# Tuning an antibody against osmotically-inducible protein Y

The target is osmotically-inducible protein Y from Planctomycetota.

Target sequence (residues unprefixed below): MQEMTAIASNVHQALSTSPHFPGRHVEVEDSEGRVVLKGRVGSYFHKQMAQETVRRLDGVHEVENQLEVDWR

Starting antibody Fv (heavy chain H: and light chain L:, each numbered sequentially): VH: QVQLEQSGAEVKKPGSSVKVSCKASGPFFNDPFASWVRQAPGQGLEWMGRIDPEDGETNYAQKFQGRVTFTADKSTATSYMELRSLKSEDTAVYYCARNYYTEEDPLSVVWGLGTTVTVSS VL: DIVMTQSPLSLPVIPGEPASISCRSSQSLLFAGVFNFLDWYLQKPGQSPQLLIYLASNRASGVPDRFSGSGSGTDFTLTISRVEAEDVGVYYCLQDVQAAPFTFGGGTKLEIK

Modelled complex:
């Protein structure tokens, strides 16, 4: 089981407490403030909101948004 | 095609509890939040809180903290609101609402028809 | 809690005329520099609330284009370009930027003169 960094933990918390983003199914990878977001979201709006939320966090200087929009 | 069916009207005495159910039918995507809103007679809408049915995490308005409990049963697509220590001021219509995500309406919400709870001595 | 103040409380209108409803918040509703989490609802007589506008300016599916929303930060406006008889009801703004609680405005009753 892979240990979460402090940054990855903060990202999970920010997405989980976001007003409209149930981000519990988002995988987060962190390498010294380069954050990669993986998983599936239901719209481009949610993909954008996840990125904007994470970009504002302390210690994050780059976000690679690999979230896939699942068109149902 | 998502519909919310709420339990029937209740008449309660002060000091008792009420538990209102809200069953969702139809497909949901991305585990939408379930919210509870009430409206006293002749008054505006008052947000009570929400629950994430996937993990049971809740956010309650401070006014109701300690008196209300939301629960969800994911297997039956049903959420519940229990309000304890009822007072006459709790007489209201109680609505459930659930987020409903589509690409065209990423923040859409579906509302139940409401459950009338009357608290009288 | 974020306080939402609506005006007017009552809005009598003549069919075919425009109408405008104001909503002001005690704190900014701007999230992440780009999203204004302000929604508009209509509650027609005897019905559940229905969503009209989300994110300050986006019409929900099926809402006529005579409804429009504008504003940013703390000051928001719902505009109905030509009021119709079916628009009667109580209009509410809702901030959904902070959950615990989200808060509604006090409502604006739209009536036909």
């Amino acid at each position: 089981m892979q240990e979460m960094t402090a940054i990855a933990s903060n990202v999970h918390q920010a997405l989980s407490t976001s007003p409209h983003f149930p981000g519990r199914h988002v995988e987060v990878e962190d390498s010294e403030g380069r954050v990669v977001l993986k998983g599936r979201v239901g719209s481009y709006f949610h993909k954008q909101m996840a990125q904007e939320t994470v970009r504002r966090l302390d210690g994050v200087h780059e976000v690679e948004n690999q979230l896939e929009v699942d068109w149902r | 095609q998502v519909q919310l069916e709420q339990s029937g009207a209740e008449v309660k005495k002060p000091g008792s509890s009420v538990k209102v159910s809200c069953k969702a039918s139809g497909p949901f995507f991305n585990d939408p939040f379930a919210s509870w809103v009430r409206q006293a007679p002749g008054q505006g809408l008052e947000w009570m809180g929400r629950i994430d049915p996937e993990d049971g995490e809740t956010n309650y308005a401070q006014k109701f903290q300690g008196r209300v409990t939301f629960t969800a049963d994911k297997s039956t697509a049903t959420s519940y609101m229990e309000l304890r220590s009822l007072k006459s001021e709790d007489t209201a219509v109680y609505y459930c609402a659930r987020n409903y995500y589509t690409e065209e309406d990423p923040l859409s919400v579906v509302w139940g028809l409401g459950t009338t709870v009357t608290v009288s001595s | 809690d974020i306080v939402m103040t609506q005006s007017p409380l009552s809005l009598p209108v003549i069919p075919g005329e425009p109408a405008s409803i104001s909503c002001r918040s005690s704190q900014s509703l701007l999230f992440a520099g780009v999203f204004n989490f302000l929604d508009w609802y209509l509650q027609k007589p005897g019905q559940s609330p229905q969503l009209l506008i989300y994110l300050a300016s986006n019409r929900a599916s099926g809402v006529p284009d005579r409804f429009s929303g504008s504003g940013s930060g703390t000051d928001f406006t719902l505009t109905i370009s030509r009021v119709e008889a079916e628009d009667v009801g109580v209009y509410y703004c809702l901030q959904d930027v902070q959950a615990a609680p989200f808060t509604f405005g006090g409502g604006t009753k739209l009536e036909i003169k």

All structures and binding outcomes here are computed predictions; none comes from an experiment.

## Trial 1

H:phenylalanine 33 to tryptophan is paired with L:phenylalanine 31 to tyrosine. In the starting design, H:Phe33 in CDR-H1 rests on Pro22, and L:Phe31 in CDR-L1 on Pro19 and Met49.

Predicted affinity rises, and this design becomes the parent, the base for further mutations. H:Trp33 only grazes Pro19, while L:Tyr31 lies against Thr53. Tyrosine's hydroxyl may suit that polar neighbor, but neither mutation can be credited alone.

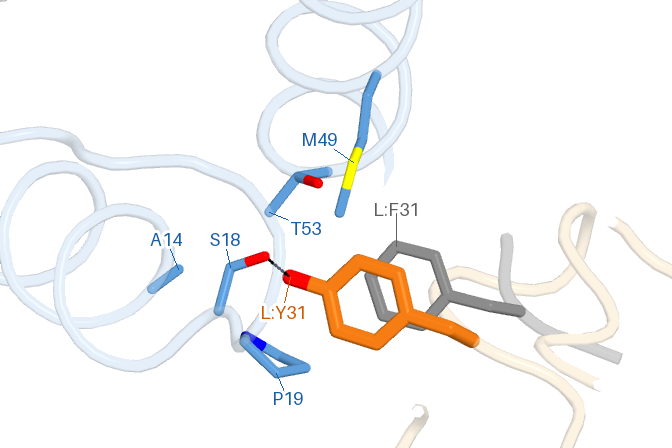
L:phenylalanine 31 to tyrosine, with the old side chain gray, the new one orange, and target Ala14, Ser18, Pro19, Met49 and Thr53 blue. Dashes in these pictures mark polar contacts in a single prediction; the text goes by what most predictions agree on, which may be fewer bonds.

## Trial 2

The mutations are H:aspartate 52 to asparagine and L:phenylalanine 35 to methionine. H:Asp52 in CDR-H2 forms a salt bridge with Arg24, and L:Phe35 in CDR-L1 covers Phe45, Met49 and Glu52 on a target helix.

The variant ranks far lower, with no reliable placement on the target. Asparagine lacks the charge and methionine the flat ring, so either loss could be responsible.

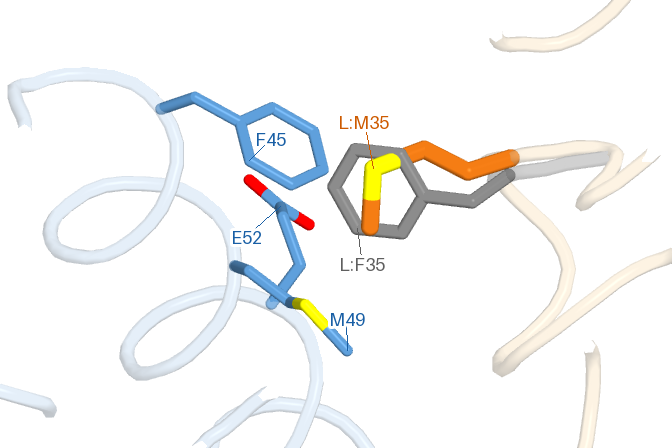
L:phenylalanine 35 to methionine, overlaid on the parent's pose, with target Phe45, Met49 and Glu52.

## Trial 3

Neighbors in CDR-L1 change together: L:tyrosine 31 to isoleucine and L:alanine 32 to glycine. The tyrosine contacts Thr53, and the alanine's backbone hydrogen-bonds to Arg56.

Predicted affinity falls sharply, and the bound arrangement becomes uncertain. Removing the ring may cost packing, and glycine may loosen the loop, but the effects are not separated here.

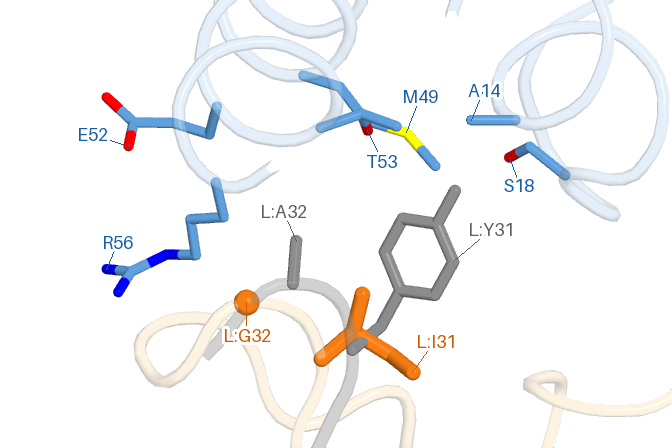
L:tyrosine 31 to isoleucine and L:alanine 32 to glycine, overlaid on the parent's pose, near target Met49, Thr53 and Arg56.

## Trial 4

H:arginine 50 to glutamate accompanies L:phenylalanine 35 to glutamate. H:Arg50 in CDR-H2 hydrogen-bonds to the Pro19 backbone, while L:Phe35 sits on Phe45, Met49 and Glu52.

The pair is computed to be strongly unfavorable and yields no dependable pose. Glutamate cannot replace arginine as a hydrogen-bond donor, and at L:35 it would put negative charge beside nonpolar groups and Glu52. Both could hurt.

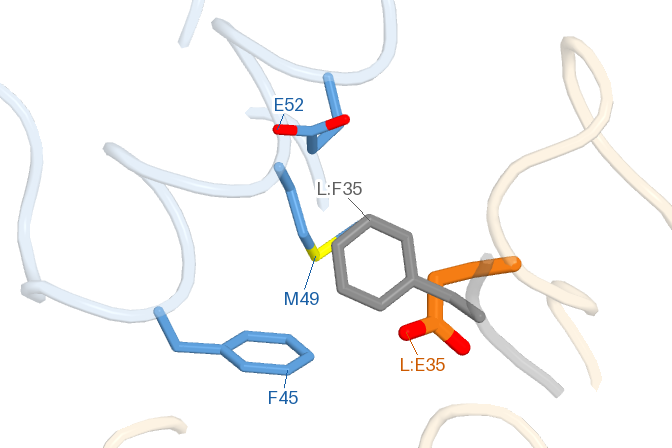
L:phenylalanine 35 to glutamate, with target Phe45, Met49 and Glu52.

## Trial 5

L:asparagine 58 to lysine alters a CDR-L2 residue with no consistent target contact.

Predicted affinity is essentially unchanged, and the parent is kept. Lysine finds no lasting partner either, so its charge probably lies too far away to matter.

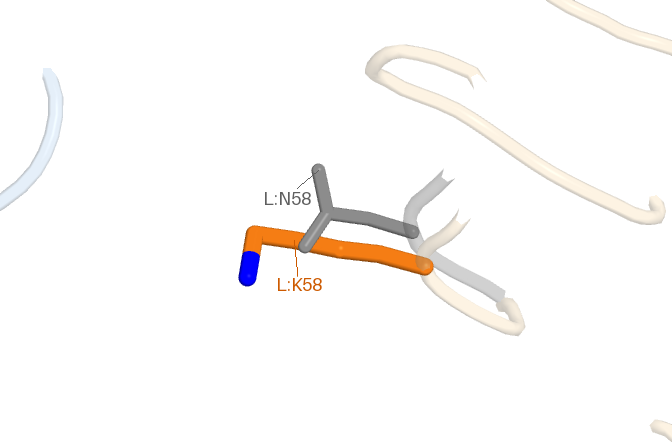
L:asparagine 58 to lysine, with no target residue close enough to draw.

## Trial 6

L:phenylalanine 35 to isoleucine replaces the ring lying across Phe45, Met49 and Glu52.

By the model, this variant is much less likely to bind, and no convincing pose emerges. Isoleucine is also hydrophobic, which suggests that the helix needs the reach and broad face of a ring.

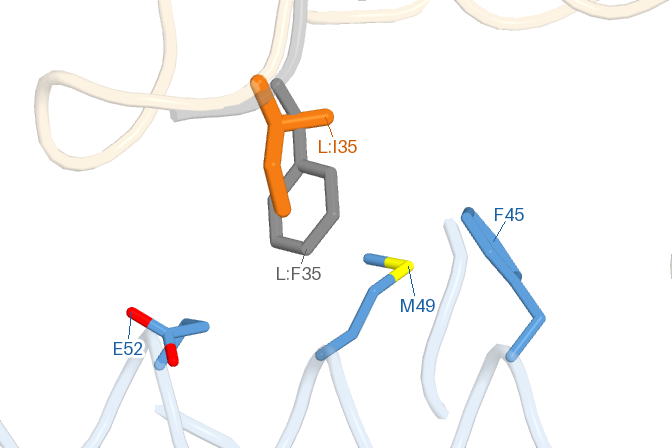
L:phenylalanine 35 to isoleucine, with target Phe45, Met49 and Glu52.

## Trial 7

The mutation is L:phenylalanine 37 to asparagine. This CDR-L1 ring spans His20 in a target loop and Phe45 and Met49 on the helix.

Predicted affinity decreases steeply, leaving the complex without a trustworthy geometry. A short polar amide probably cannot fill the space between loop and helix.

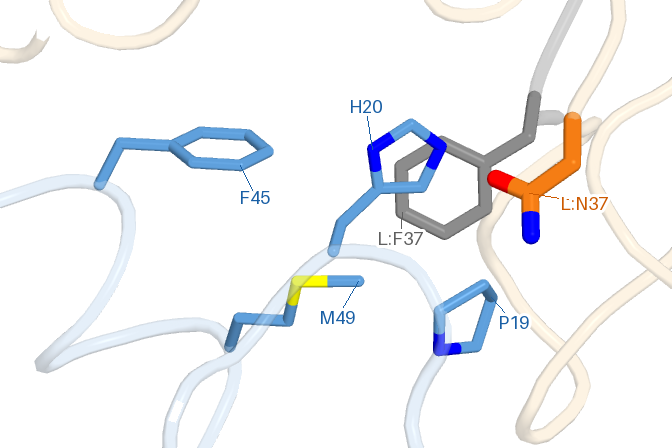
L:phenylalanine 37 to asparagine, with target Pro19, His20, Phe45 and Met49.

## Trial 8

L:phenylalanine 37 to serine changes the same ring, set among His20, Phe45 and Met49.

The design ranks lower. Serine just brushes His20, and the antibody shifts: H:Asp55 and H:Glu57 gain salt bridges to Arg24, while H:Arg50 loses its bond to Pro19 and L:Phe35 leaves Phe45. The new charge pairs apparently do not repay what is lost.

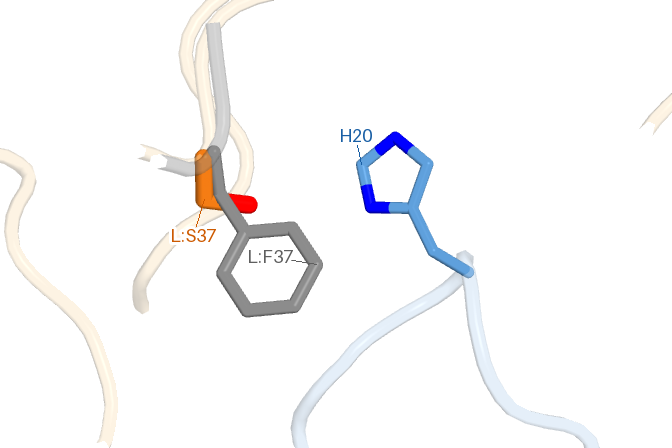
L:phenylalanine 37 to serine, with the parent overlaid on the new pose, beside target His20.

## Trial 9

L:asparagine 36 to isoleucine falls between L:Phe35 and L:Phe37, at a residue with no stable target contact.

Predicted affinity increases, making this the new parent. Isoleucine does not engage the target either, but L:Tyr31 now meets Pro19 and H:Asp55 forms a salt bridge with Arg24. The benefit seems indirect, perhaps through the shape of CDR-L1.

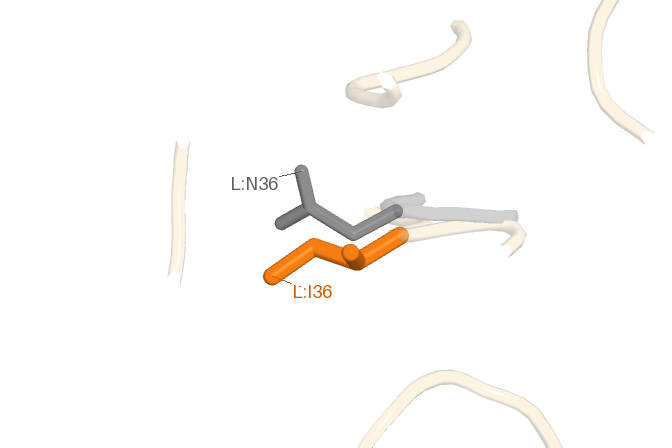
L:asparagine 36 to isoleucine, with no target residue near enough to show.

## Trial 10

L:tyrosine 31 to isoleucine is made alone. In this parent, the tyrosine hydrogen-bonds to Ser18 and Thr53 and nestles against Ser18, Pro19 and Met49.

The mutation is computed to be highly unfavorable. Isoleucine contacts Ala14 instead, the pose moves, and H:Asn30 and H:Arg50 lose their bonds to the target backbone. Tyrosine's ring and hydroxyl likely help position the whole antibody.

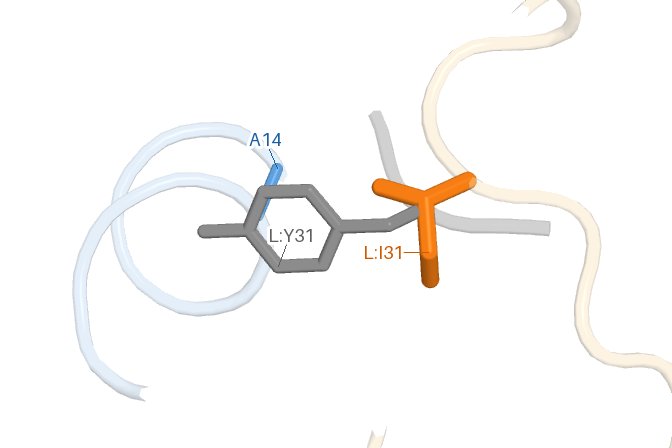
L:tyrosine 31 to isoleucine, with the parent overlaid on the new pose, beside target Ala14.

## Trial 11

L:glycine 33 to threonine adds a side chain where CDR-L1 lightly touches Arg56.

Predicted affinity falls. Threonine's contact is just as faint, and H:Asn30 stops packing against Gly42. The local contacts do not explain the result; the loop may need a backbone shape that glycine adopts more easily.

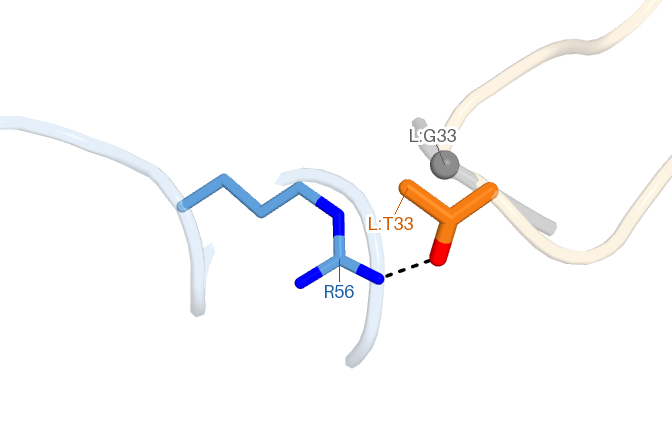
L:glycine 33 to threonine, with target Arg56.

## Trial 12

H:arginine 50 to valine replaces the side chain that hydrogen-bonds to the Pro19 backbone.

The model finds binding less likely. Valine makes no persistent contact, H:Asn30 loses Gly42 and H:Phe28 loses Arg72, although other contacts appear, including H:Asp31 with Pro22. Arginine's length and hydrogen-bond donors probably help anchor the heavy chain.

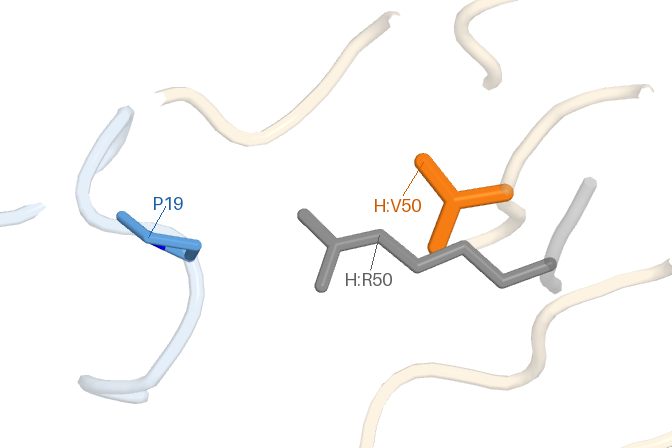
H:arginine 50 to valine, with target Pro19.

## Trial 13

H:proline 106 to isoleucine changes a CDR-H3 residue resting on Phe45.

This design ranks higher and takes over as parent. Isoleucine has no regular target contact and H:Leu107 leaves Phe45, but H:Asp105 now lies against Tyr44 and H:Asp31 hydrogen-bonds to His46. Releasing proline's backbone constraint may let the heavy-chain loops settle more favorably.

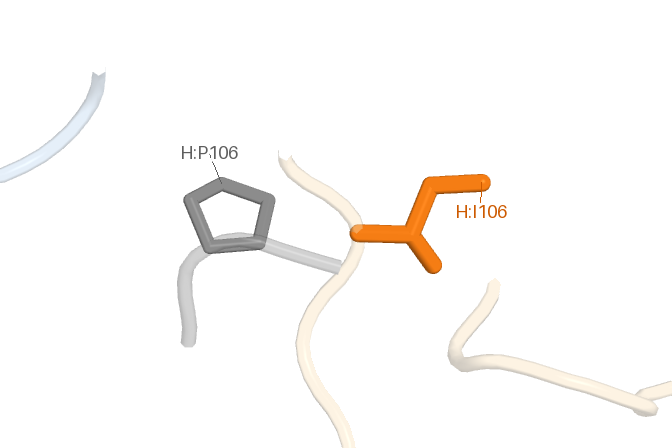
H:proline 106 to isoleucine, with the earlier binder overlaid on the new pose and no target residue within drawing range.

## Trial 14

H:tryptophan 33 to histidine is combined with L:phenylalanine 37 to leucine. The tryptophan skims Pro19, and the phenylalanine contacts His20, Phe45 and Met49.

Predicted affinity decreases. H:His33 has no steady partner, and L:Leu37 retains only His20. Lost helix packing would fit the other L:37 variants, though the heavy-chain mutation may contribute.

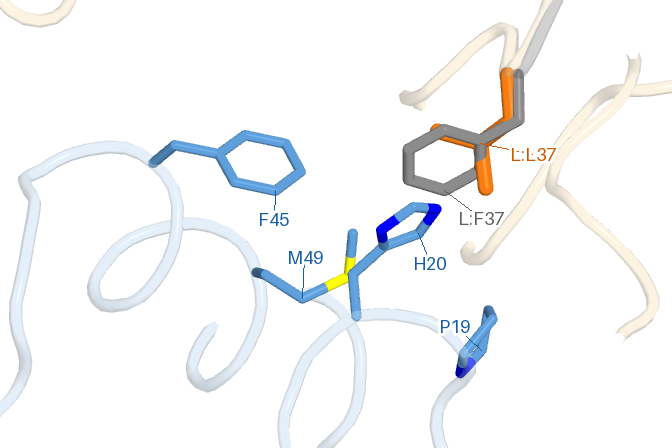
L:phenylalanine 37 to leucine, with target Pro19, His20, Phe45 and Met49.

## Trial 15

H:threonine 102 to aspartate alters a CDR-H3 residue in marginal contact with Trp71.

The variant ranks about level with the parent, which stays. H:Asp102 hydrogen-bonds to Trp71 through its backbone, so the new carboxylate seems to add little.

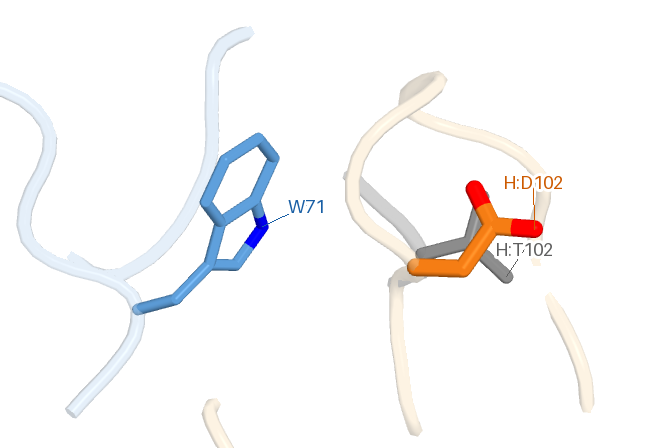
H:threonine 102 to aspartate, with target Trp71.

## Trial 16

In CDR-L3, L:aspartate 96 to leucine replaces a residue that leans on His20 and hydrogen-bonds to it through the antibody backbone.

Predicted affinity falls a long way. The backbone bond survives, but the packing on His20 disappears, as does the bond from L:Tyr31 to Thr53. A compact acidic group likely suits the histidine's surroundings better than a bulkier nonpolar one.

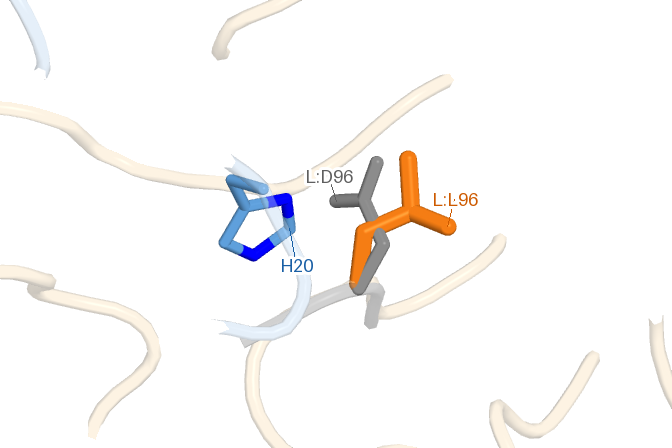
L:aspartate 96 to leucine, with target His20.

## Trial 17

H:asparagine 30 to leucine comes with L:phenylalanine 35 to asparagine. H:Asn30 in CDR-H1 touches Gly42 and hydrogen-bonds to its backbone, while L:Phe35 covers Phe45, Gln48, Met49 and Glu52.

The pair ranks much lower and cannot be placed with confidence. Losing the ring could suffice, as trial 6 suggests, but leucine also lacks asparagine's hydrogen-bonding amide.

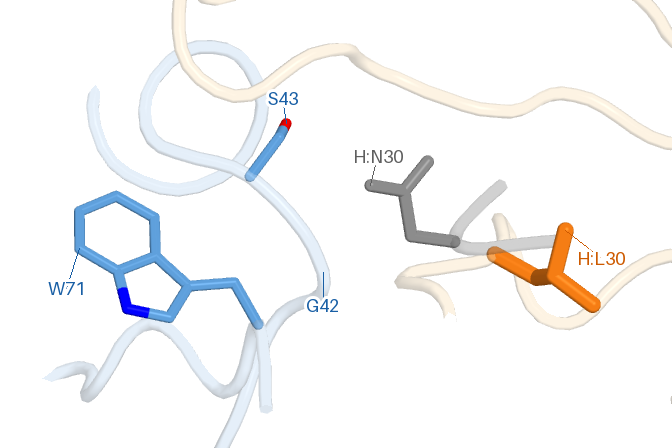
H:asparagine 30 to leucine, with target Gly42, Ser43 and Trp71.

## What the predictions favor

The best design comes from trial 13 and carries the new residues H:Trp33, H:Ile106, L:Tyr31 and L:Ile36. It ranks far higher than the start, with moderate confidence in its predicted interface.

Final sequence: VH: QVQLEQSGAEVKKPGSSVKVSCKASGPFFNDPWASWVRQAPGQGLEWMGRIDPEDGETNYAQKFQGRVTFTADKSTATSYMELRSLKSEDTAVYYCARNYYTEEDILSVVWGLGTTVTVSS VL: DIVMTQSPLSLPVIPGEPASISCRSSQSLLYAGVFIFLDWYLQKPGQSPQLLIYLASNRASGVPDRFSGSGSGTDFTLTISRVEAEDVGVYYCLQDVQAAPFTFGGGTKLEIK

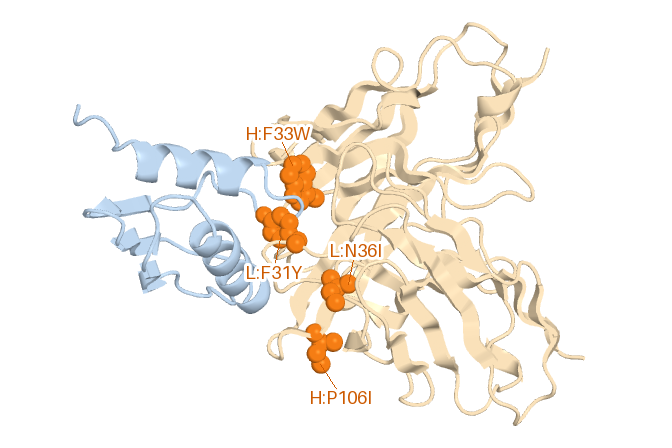
The final complex, with the target pale blue, the antibody pale orange and side chains that differ from the start as orange spheres.

The predictions favor an aromatic CDR-L1 against the target's Phe45–Met49 helix face and the neighboring Pro19–His20 loop. Phenylalanine is preferred at L:35 and L:37, and tyrosine at L:31 combines packing with hydrogen bonds to Ser18 and Thr53.

Around that core, they favor a long hydrogen-bond donor at H:50, aspartate at L:96 and glycine at L:33. H:Asn30 and H:Asp52 make plausible polar anchors, though neither is tested alone. Isoleucine at L:36 and H:106 raises predicted affinity without steady target contact, possibly by shaping the loops.

By the model, the changes to avoid are trading the CDR-L1 rings for aliphatic or polar side chains, and making H:50 or L:96 nonpolar.